# Substitutions in a minibinder against an acylphosphatase

The target is an acylphosphatase from Actinomycetota.

Target sequence: MTRTADPAPTPNGEVRVHLRVEGHVQGVFYRATTQRTAREHGTTGWIRNRPDGTVELEVQGPADAVEGVVAFCRTGPSDARVVQVLVDDRPTVDGEEDFEVR

Starting binder: MRFRVRLRDGDEEFELEEEAESEEEIDEIYERGGFRNYDERMEKLYLEGKLTPEKAERYRKDFEEQSRVYERLWRAAKEALRRAKEAAQ

All structures here, and all verdicts on whether a change helps binding, are computed rather than measured.

## Asp27Phe

Asp27 sits in the binder's first helix and has no known partners, since the starting design cannot be placed reliably on the target. Calculations indicate that Asp27Phe is neutral toward complex formation. The placement stays uncertain, and the starting design is kept.

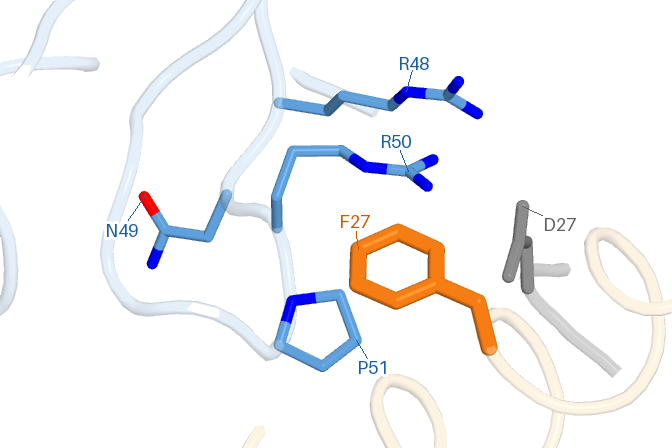
Asp27Phe near target residues Arg48 to Pro51, with the old side chain gray, the new one orange and the target's residues blue. In every panel, a dashed line is a polar contact in that particular model; the discussion ignores those that don't recur across predictions.

## Leu51Trp and Arg60Tyr

This variant puts aromatics into a binder loop (Leu51) and the third helix (Arg60). It is predicted to bind less strongly than the starting design. Neither has a dependable pose, so contacts cannot explain why, and both substitutions are dropped.

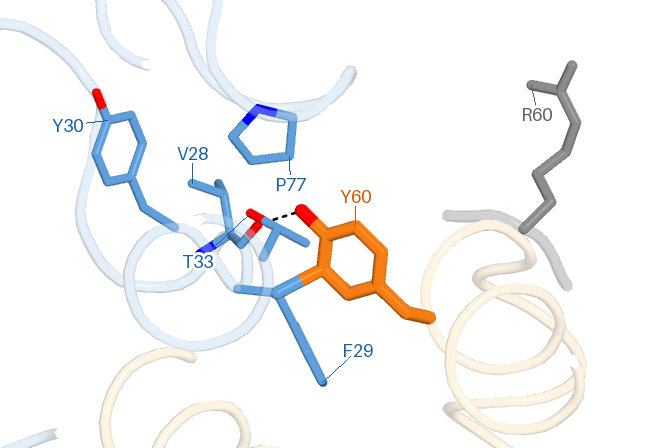
Arg60Tyr near target Val28, Phe29, Tyr30, Thr33 and Pro77.

## Asp39Glu, Glu43Lys, Phe63Lys and Glu64Ile

The binder's second helix gets a longer acid and a charge reversal, while its third loses an aromatic and an acid. With these substitutions, predicted binding comes out weaker than for the start. No clear binding mode emerges, and none is kept.

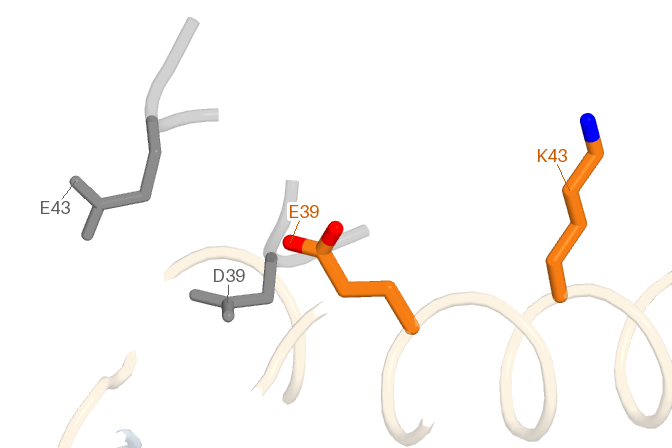
Glu43Lys and Asp39Glu, with no target residue close enough to be drawn.

## Asn37Ser, Phe63Asn, Val69Asn and Trp74Tyr

Here Asn37 shrinks in the binder's second helix, and three hydrophobic residues in the third become more polar. Calculations indicate that this disfavors complex formation. The pose is still unresolved, leaving the cause unclear, and the starting design stands.

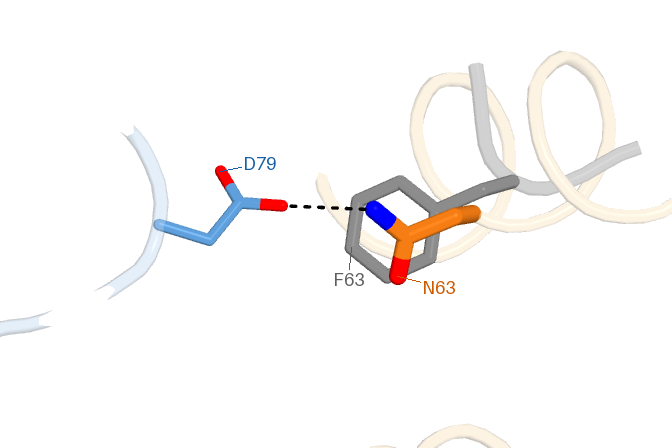
Phe63Asn near target Asp79.

## Glu31Tyr and Glu40Asn

These substitutions neutralize acids in the binder's first and second helices, neither with established contacts. The variant seems, in the model, to bind more strongly than the start, and becomes the best design so far.

There is now a credible pose. Binder Tyr31 hydrogen-bonds to target Gln26 and Asn49 and packs against Asn49, Arg50 and Pro51, while binder Asn40 hydrogen-bonds to target Arg31. Either could be the anchor, as they arrive together.

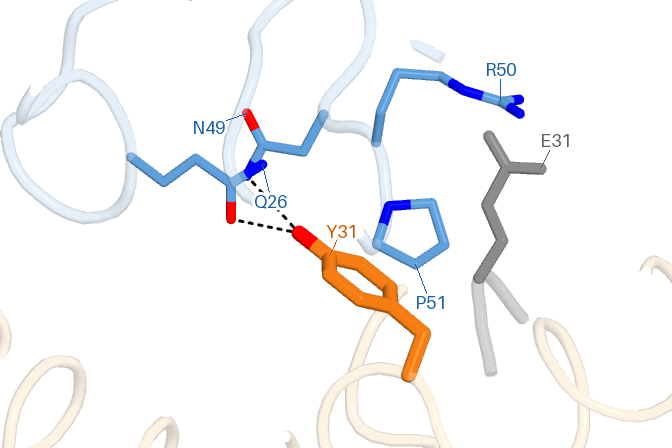
Glu31Tyr with target Gln26, Asn49, Arg50 and Pro51.

## Arg60Gln and Glu71Arg

In the binder's third helix, Arg60 lies against target Phe29 and forms a salt bridge with Asp79, while Glu71 has no lasting partner. With both substitutions, predicted binding comes out stronger than for the best design so far, so they carry forward.

Gln60 only grazes the target, but Arg71 hydrogen-bonds to the backbone of target Pro51. Binder Asp27 and Glu28 gain salt bridges to target Arg50 and Arg48, respectively. Binder Tyr31 gives up target Gln26 and Pro51 and picks up Arg102. The new polar contacts may outweigh the lost salt bridge.

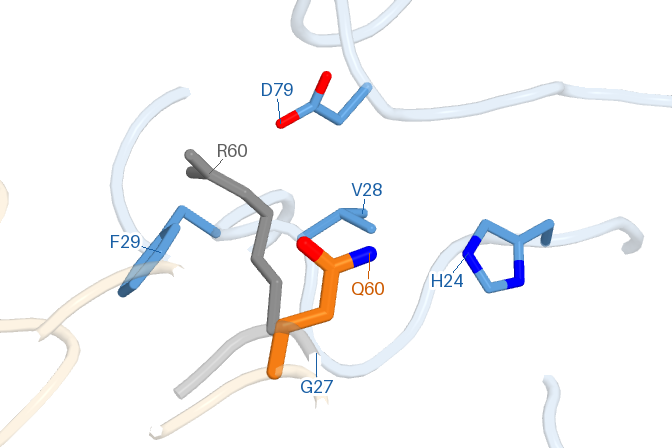
Arg60Gln with target His24, Gly27, Val28, Phe29 and Asp79.

## Tyr31Met

Binder Tyr31 now rests against target Arg48, Asn49 and Arg102. Calculations indicate that Tyr31Met favors complex formation, making this the best design so far.

Met31 packs against target Arg48, Arg50 and Pro51. Arginines have hydrocarbon stems beneath their charged tips, and flexible methionine probably fits those stems and the proline ring better than a rigid aromatic does.

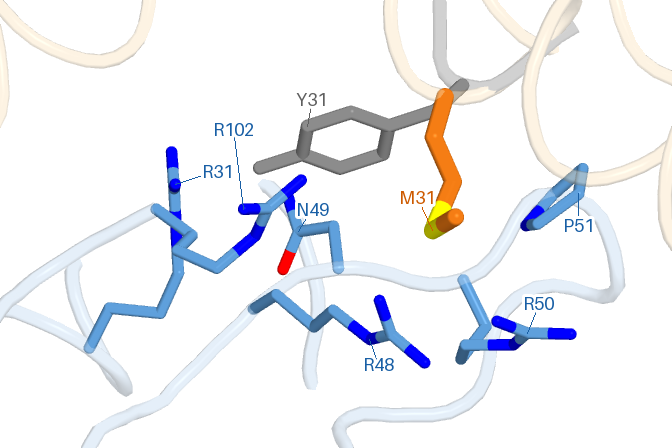
Tyr31Met with target Arg31, Arg48 to Pro51, and Arg102.

## Met31Glu, Asn40Phe, Glu43Gln and Leu47Val

Besides Met31, this variant alters three contacts on the binder's second helix. Asn40 hydrogen-bonds to target Arg31. Glu43 salt-bridges that arginine, packs on it, Phe29 and Ala32, and hydrogen-bonds to the Ala32 backbone. Leu47 touches target Ala32 and Arg36.

The variant is predicted to bind far less strongly than the best design so far and is discarded. It has no reliable pose, plausibly because hydrophobic packing and polar links to target Arg31 are disturbed at once.

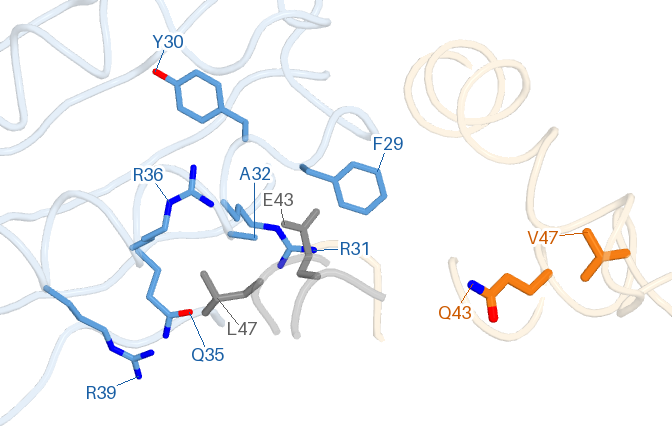
Glu43Gln and Leu47Val overlaid on the earlier pose, near target Phe29 to Ala32, Gln35, Arg36 and Arg39.

## Asp39Ser and Leu47Tyr

In the binder's second helix, Asp39 just brushes target Arg31, and Leu47 packs against target Ala32 and Arg36. With these substitutions, predicted binding comes out far weaker than for the best design so far, which stays in place.

Ser39 touches target Gly27. Tyr47 packs on target Arg31, Ala32 and Val101 and hydrogen-bonds to the Ala32 backbone, while binder Tyr30 loses target Pro51. The changed partners suggest that the binder has shifted to a poorer position.

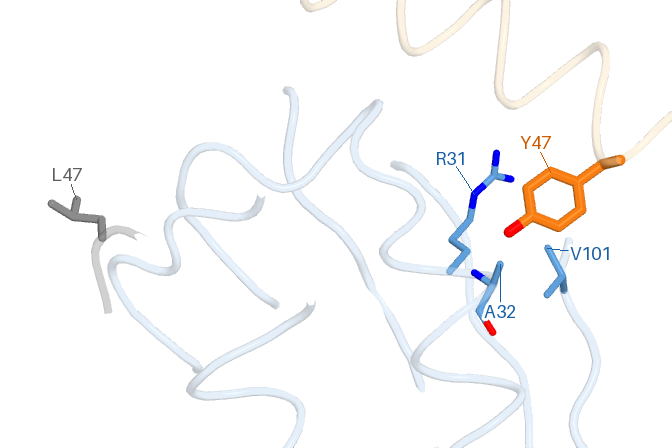
Leu47Tyr with target Arg31, Ala32 and Val101.

## Asp39Ser

This variant changes only binder Asp39, with its marginal contact to target Arg31. Calculations indicate that it strongly disfavors complex formation, and it is not kept.

The binder no longer docks convincingly. So slight a contact hardly explains that, although in this background the acid might offer longer-range attraction to an arginine-rich surface.

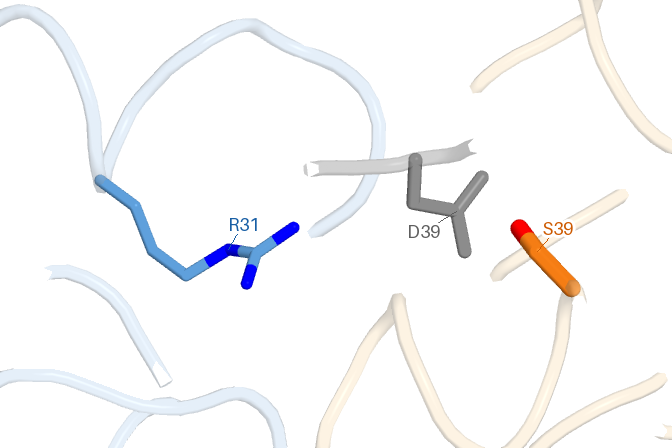
Asp39Ser overlaid on the earlier pose, beside target Arg31.

## Arg36Asn, Asp39Ser, Leu47Tyr and Gln66Leu

The Asp39Ser and Leu47Tyr pair returns with two additions. Binder Arg36, in the second helix, skims target Arg102, and Gln66, in the third, has no stable target contact. The modelled variant seems to bind more strongly than the best design so far, and replaces it.

Ser39 now hydrogen-bonds to target Arg31. Tyr47 lies along target Ala32, Gln35, Arg36 and Arg39, making a backbone hydrogen bond with Arg36 and a hydrogen bond with Arg39. Binder Asn40 and Glu43 gain hydrogen bonds to the backbones of target Arg102 and Arg31, respectively, and binder Tyr59 meets target Gly27.

Asn36 makes only glancing contacts and Leu66 no steady ones, yet one or both must account for the pair's changed outcome. Removing a positive charge near the target's arginines is a plausible reason.

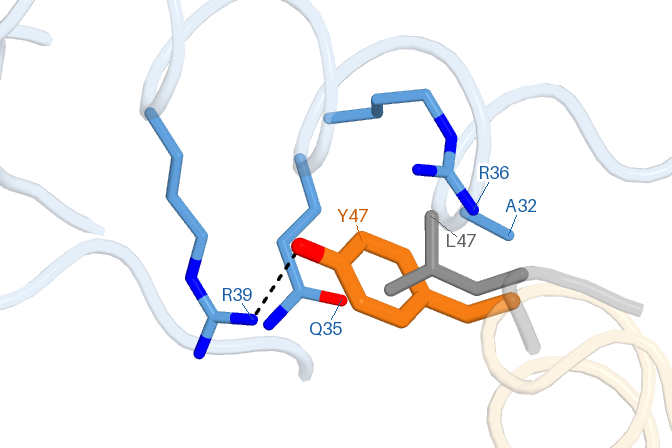
Leu47Tyr with target Ala32, Gln35, Arg36 and Arg39.

## Leu51Lys

Binder Leu51 packs against target Phe29 from a loop. With Leu51Lys, predicted binding comes out far weaker than for the best design so far, so leucine stays.

The pose becomes uncertain. The exposed ring of Phe29 probably needs nonpolar cover, which a charged lysine supplies poorly.

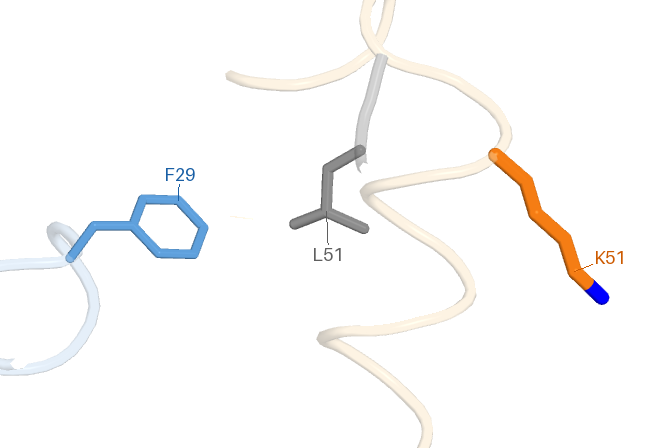
Leu51Lys overlaid on the earlier pose, beside target Phe29.

## Ser39Asp and Tyr59Leu

Binder Ser39 hydrogen-bonds to target Arg31, and Tyr59, in the third helix, covers target Gly27 and Phe29. Calculations indicate that these substitutions strongly disfavor complex formation, and both are dropped.

No trustworthy pose remains. Leucine may be too small to replace the ring, or aspartate may no longer suit the adjusted interface.

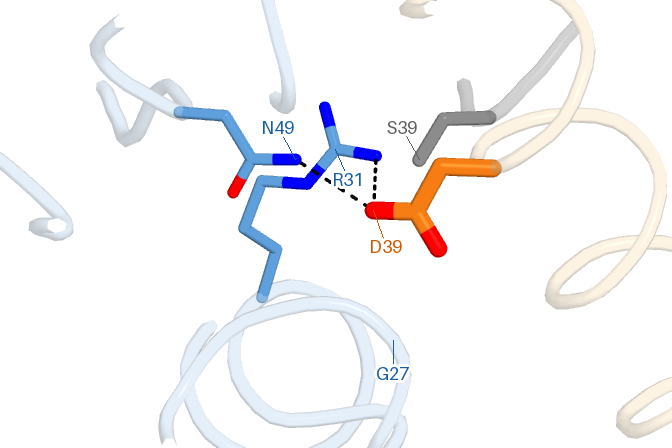
Ser39Asp with target Gly27, Arg31 and Asn49.

## Leu16Phe, Asp62Lys and Ala77Ser

Leu16 is in the binder's second strand, and Asp62 and Ala77 are in its third helix. None touches the target consistently. The variant is predicted to bind more strongly than the best design so far, and all three carry forward.

The new residues also stay out of the interface, but binder Tyr70 gains packing on target Pro51. The effect may be indirect, perhaps through how the third helix sits.

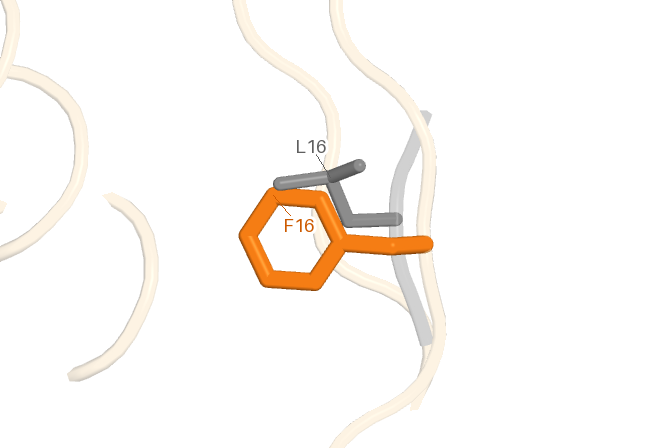
Leu16Phe, with no target residue close enough to be drawn.

## Tyr47Met and Phe63Asn

Binder Tyr47 packs and hydrogen-bonds along the target helix from Ala32 to Arg39, while binder Phe63 covers target Gln26 and Gly27. With these substitutions, predicted binding comes out far weaker than for the best design so far, and neither is kept.

Met47 retains only packing on target Ala32 and Arg36, Asn63 touches only Gly27, and binder Glu43 loses its salt bridge to target Arg31. Reduced coverage and lost polar bonds probably both matter.

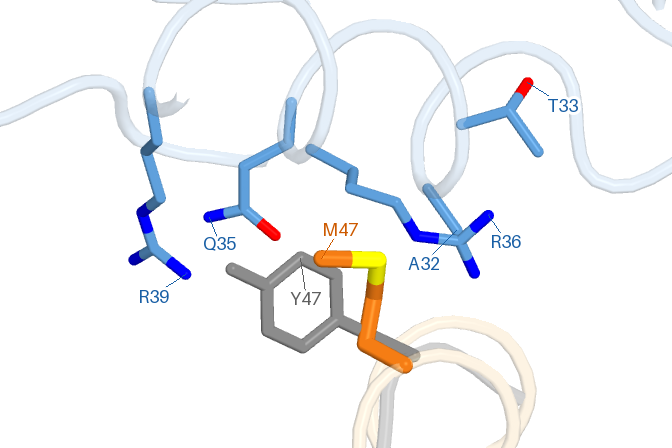
Tyr47Met with target Ala32, Thr33, Gln35, Arg36 and Arg39.

## Asn36Tyr, Tyr47Ile, Gln60Trp and Trp74Phe

Binder Asn36 lightly touches target Arg31, Asn49 and Arg102, and Tyr47 holds the target helix. Binder Gln60 by now packs on target Phe29 and hydrogen-bonds to Asp79, while Trp74 covers target Pro51 and Asp52. Calculations indicate that the variant strongly disfavors complex formation, and it is set aside.

Tyr36 gains packing on target Asn49 to Pro51 and a hydrogen bond to the Arg50 backbone, and Phe74 keeps its partners. However, Ile47 reaches only Ala32, Trp60 makes just faint contacts, and binder Arg71 lets go of target Pro51 and Asp52. These losses apparently outweigh the gains.

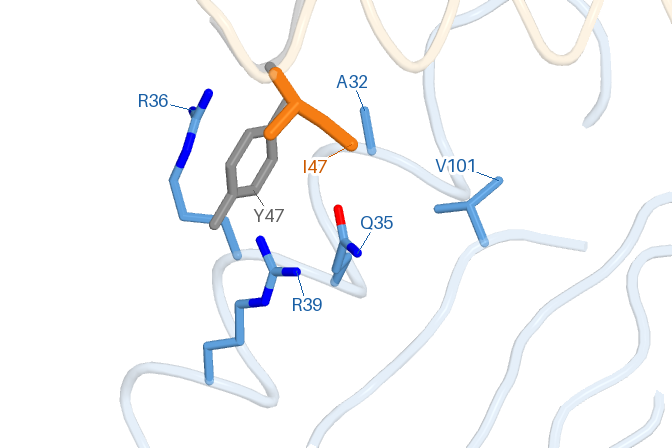
Tyr47Ile with target Ala32, Gln35, Arg36, Arg39 and Val101.

## The best design overall

The variant that adds Leu16Phe, Asp62Lys and Ala77Ser is the overall best, with a well-defined modelled interface and far stronger predicted binding than the start.

Final binder: MRFRVRLRDGDEEFEFEEEAESEEEIDEIYMRGGFNNYSNRMEKLYYEGKLTPEKAERYQKKFEELSRVYRRLWRASKEALRRAKEAAQ

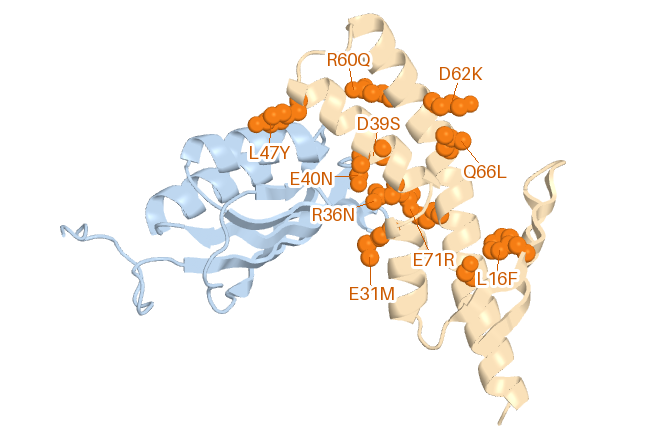
The final complex, with the target pale blue, the binder pale orange and side chains that differ from the start as orange spheres.

## What this target wants from a binder

The predictions favor nonpolar cover on two patches. Target Phe29 is surrounded by binder Tyr46, Leu51, Ala56 and Tyr59, with binder Phe63 over nearby Gln26 and Gly27. Target Pro51 is covered by binder Tyr30, Met31, Tyr70 and Trp74. Single substitutions directly support leucine over lysine at binder position 51 and methionine over tyrosine at 31.

Around the target's arginines, the predictions favor acids and neutral hydrogen-bonding groups. Binder Ser39, Asn40 and Glu43 engage target Arg31, binder Asp27 pairs with target Arg50, and binder Tyr47 supplies both a ring and a hydroxyl along the helix bearing Arg36 and Arg39. Binder Gln60 and Arg71 add hydrogen bonds to target Asp79 and the Pro51 backbone.

The models argue against a positive charge at binder position 51 and, less directly, against replacing the aromatics at 47, 59 and 63, which were only changed in groups. They also warn against judging position 39 in isolation: serine is disfavored there alone, yet belongs to the best design alongside Asn36, Tyr47 and Leu66.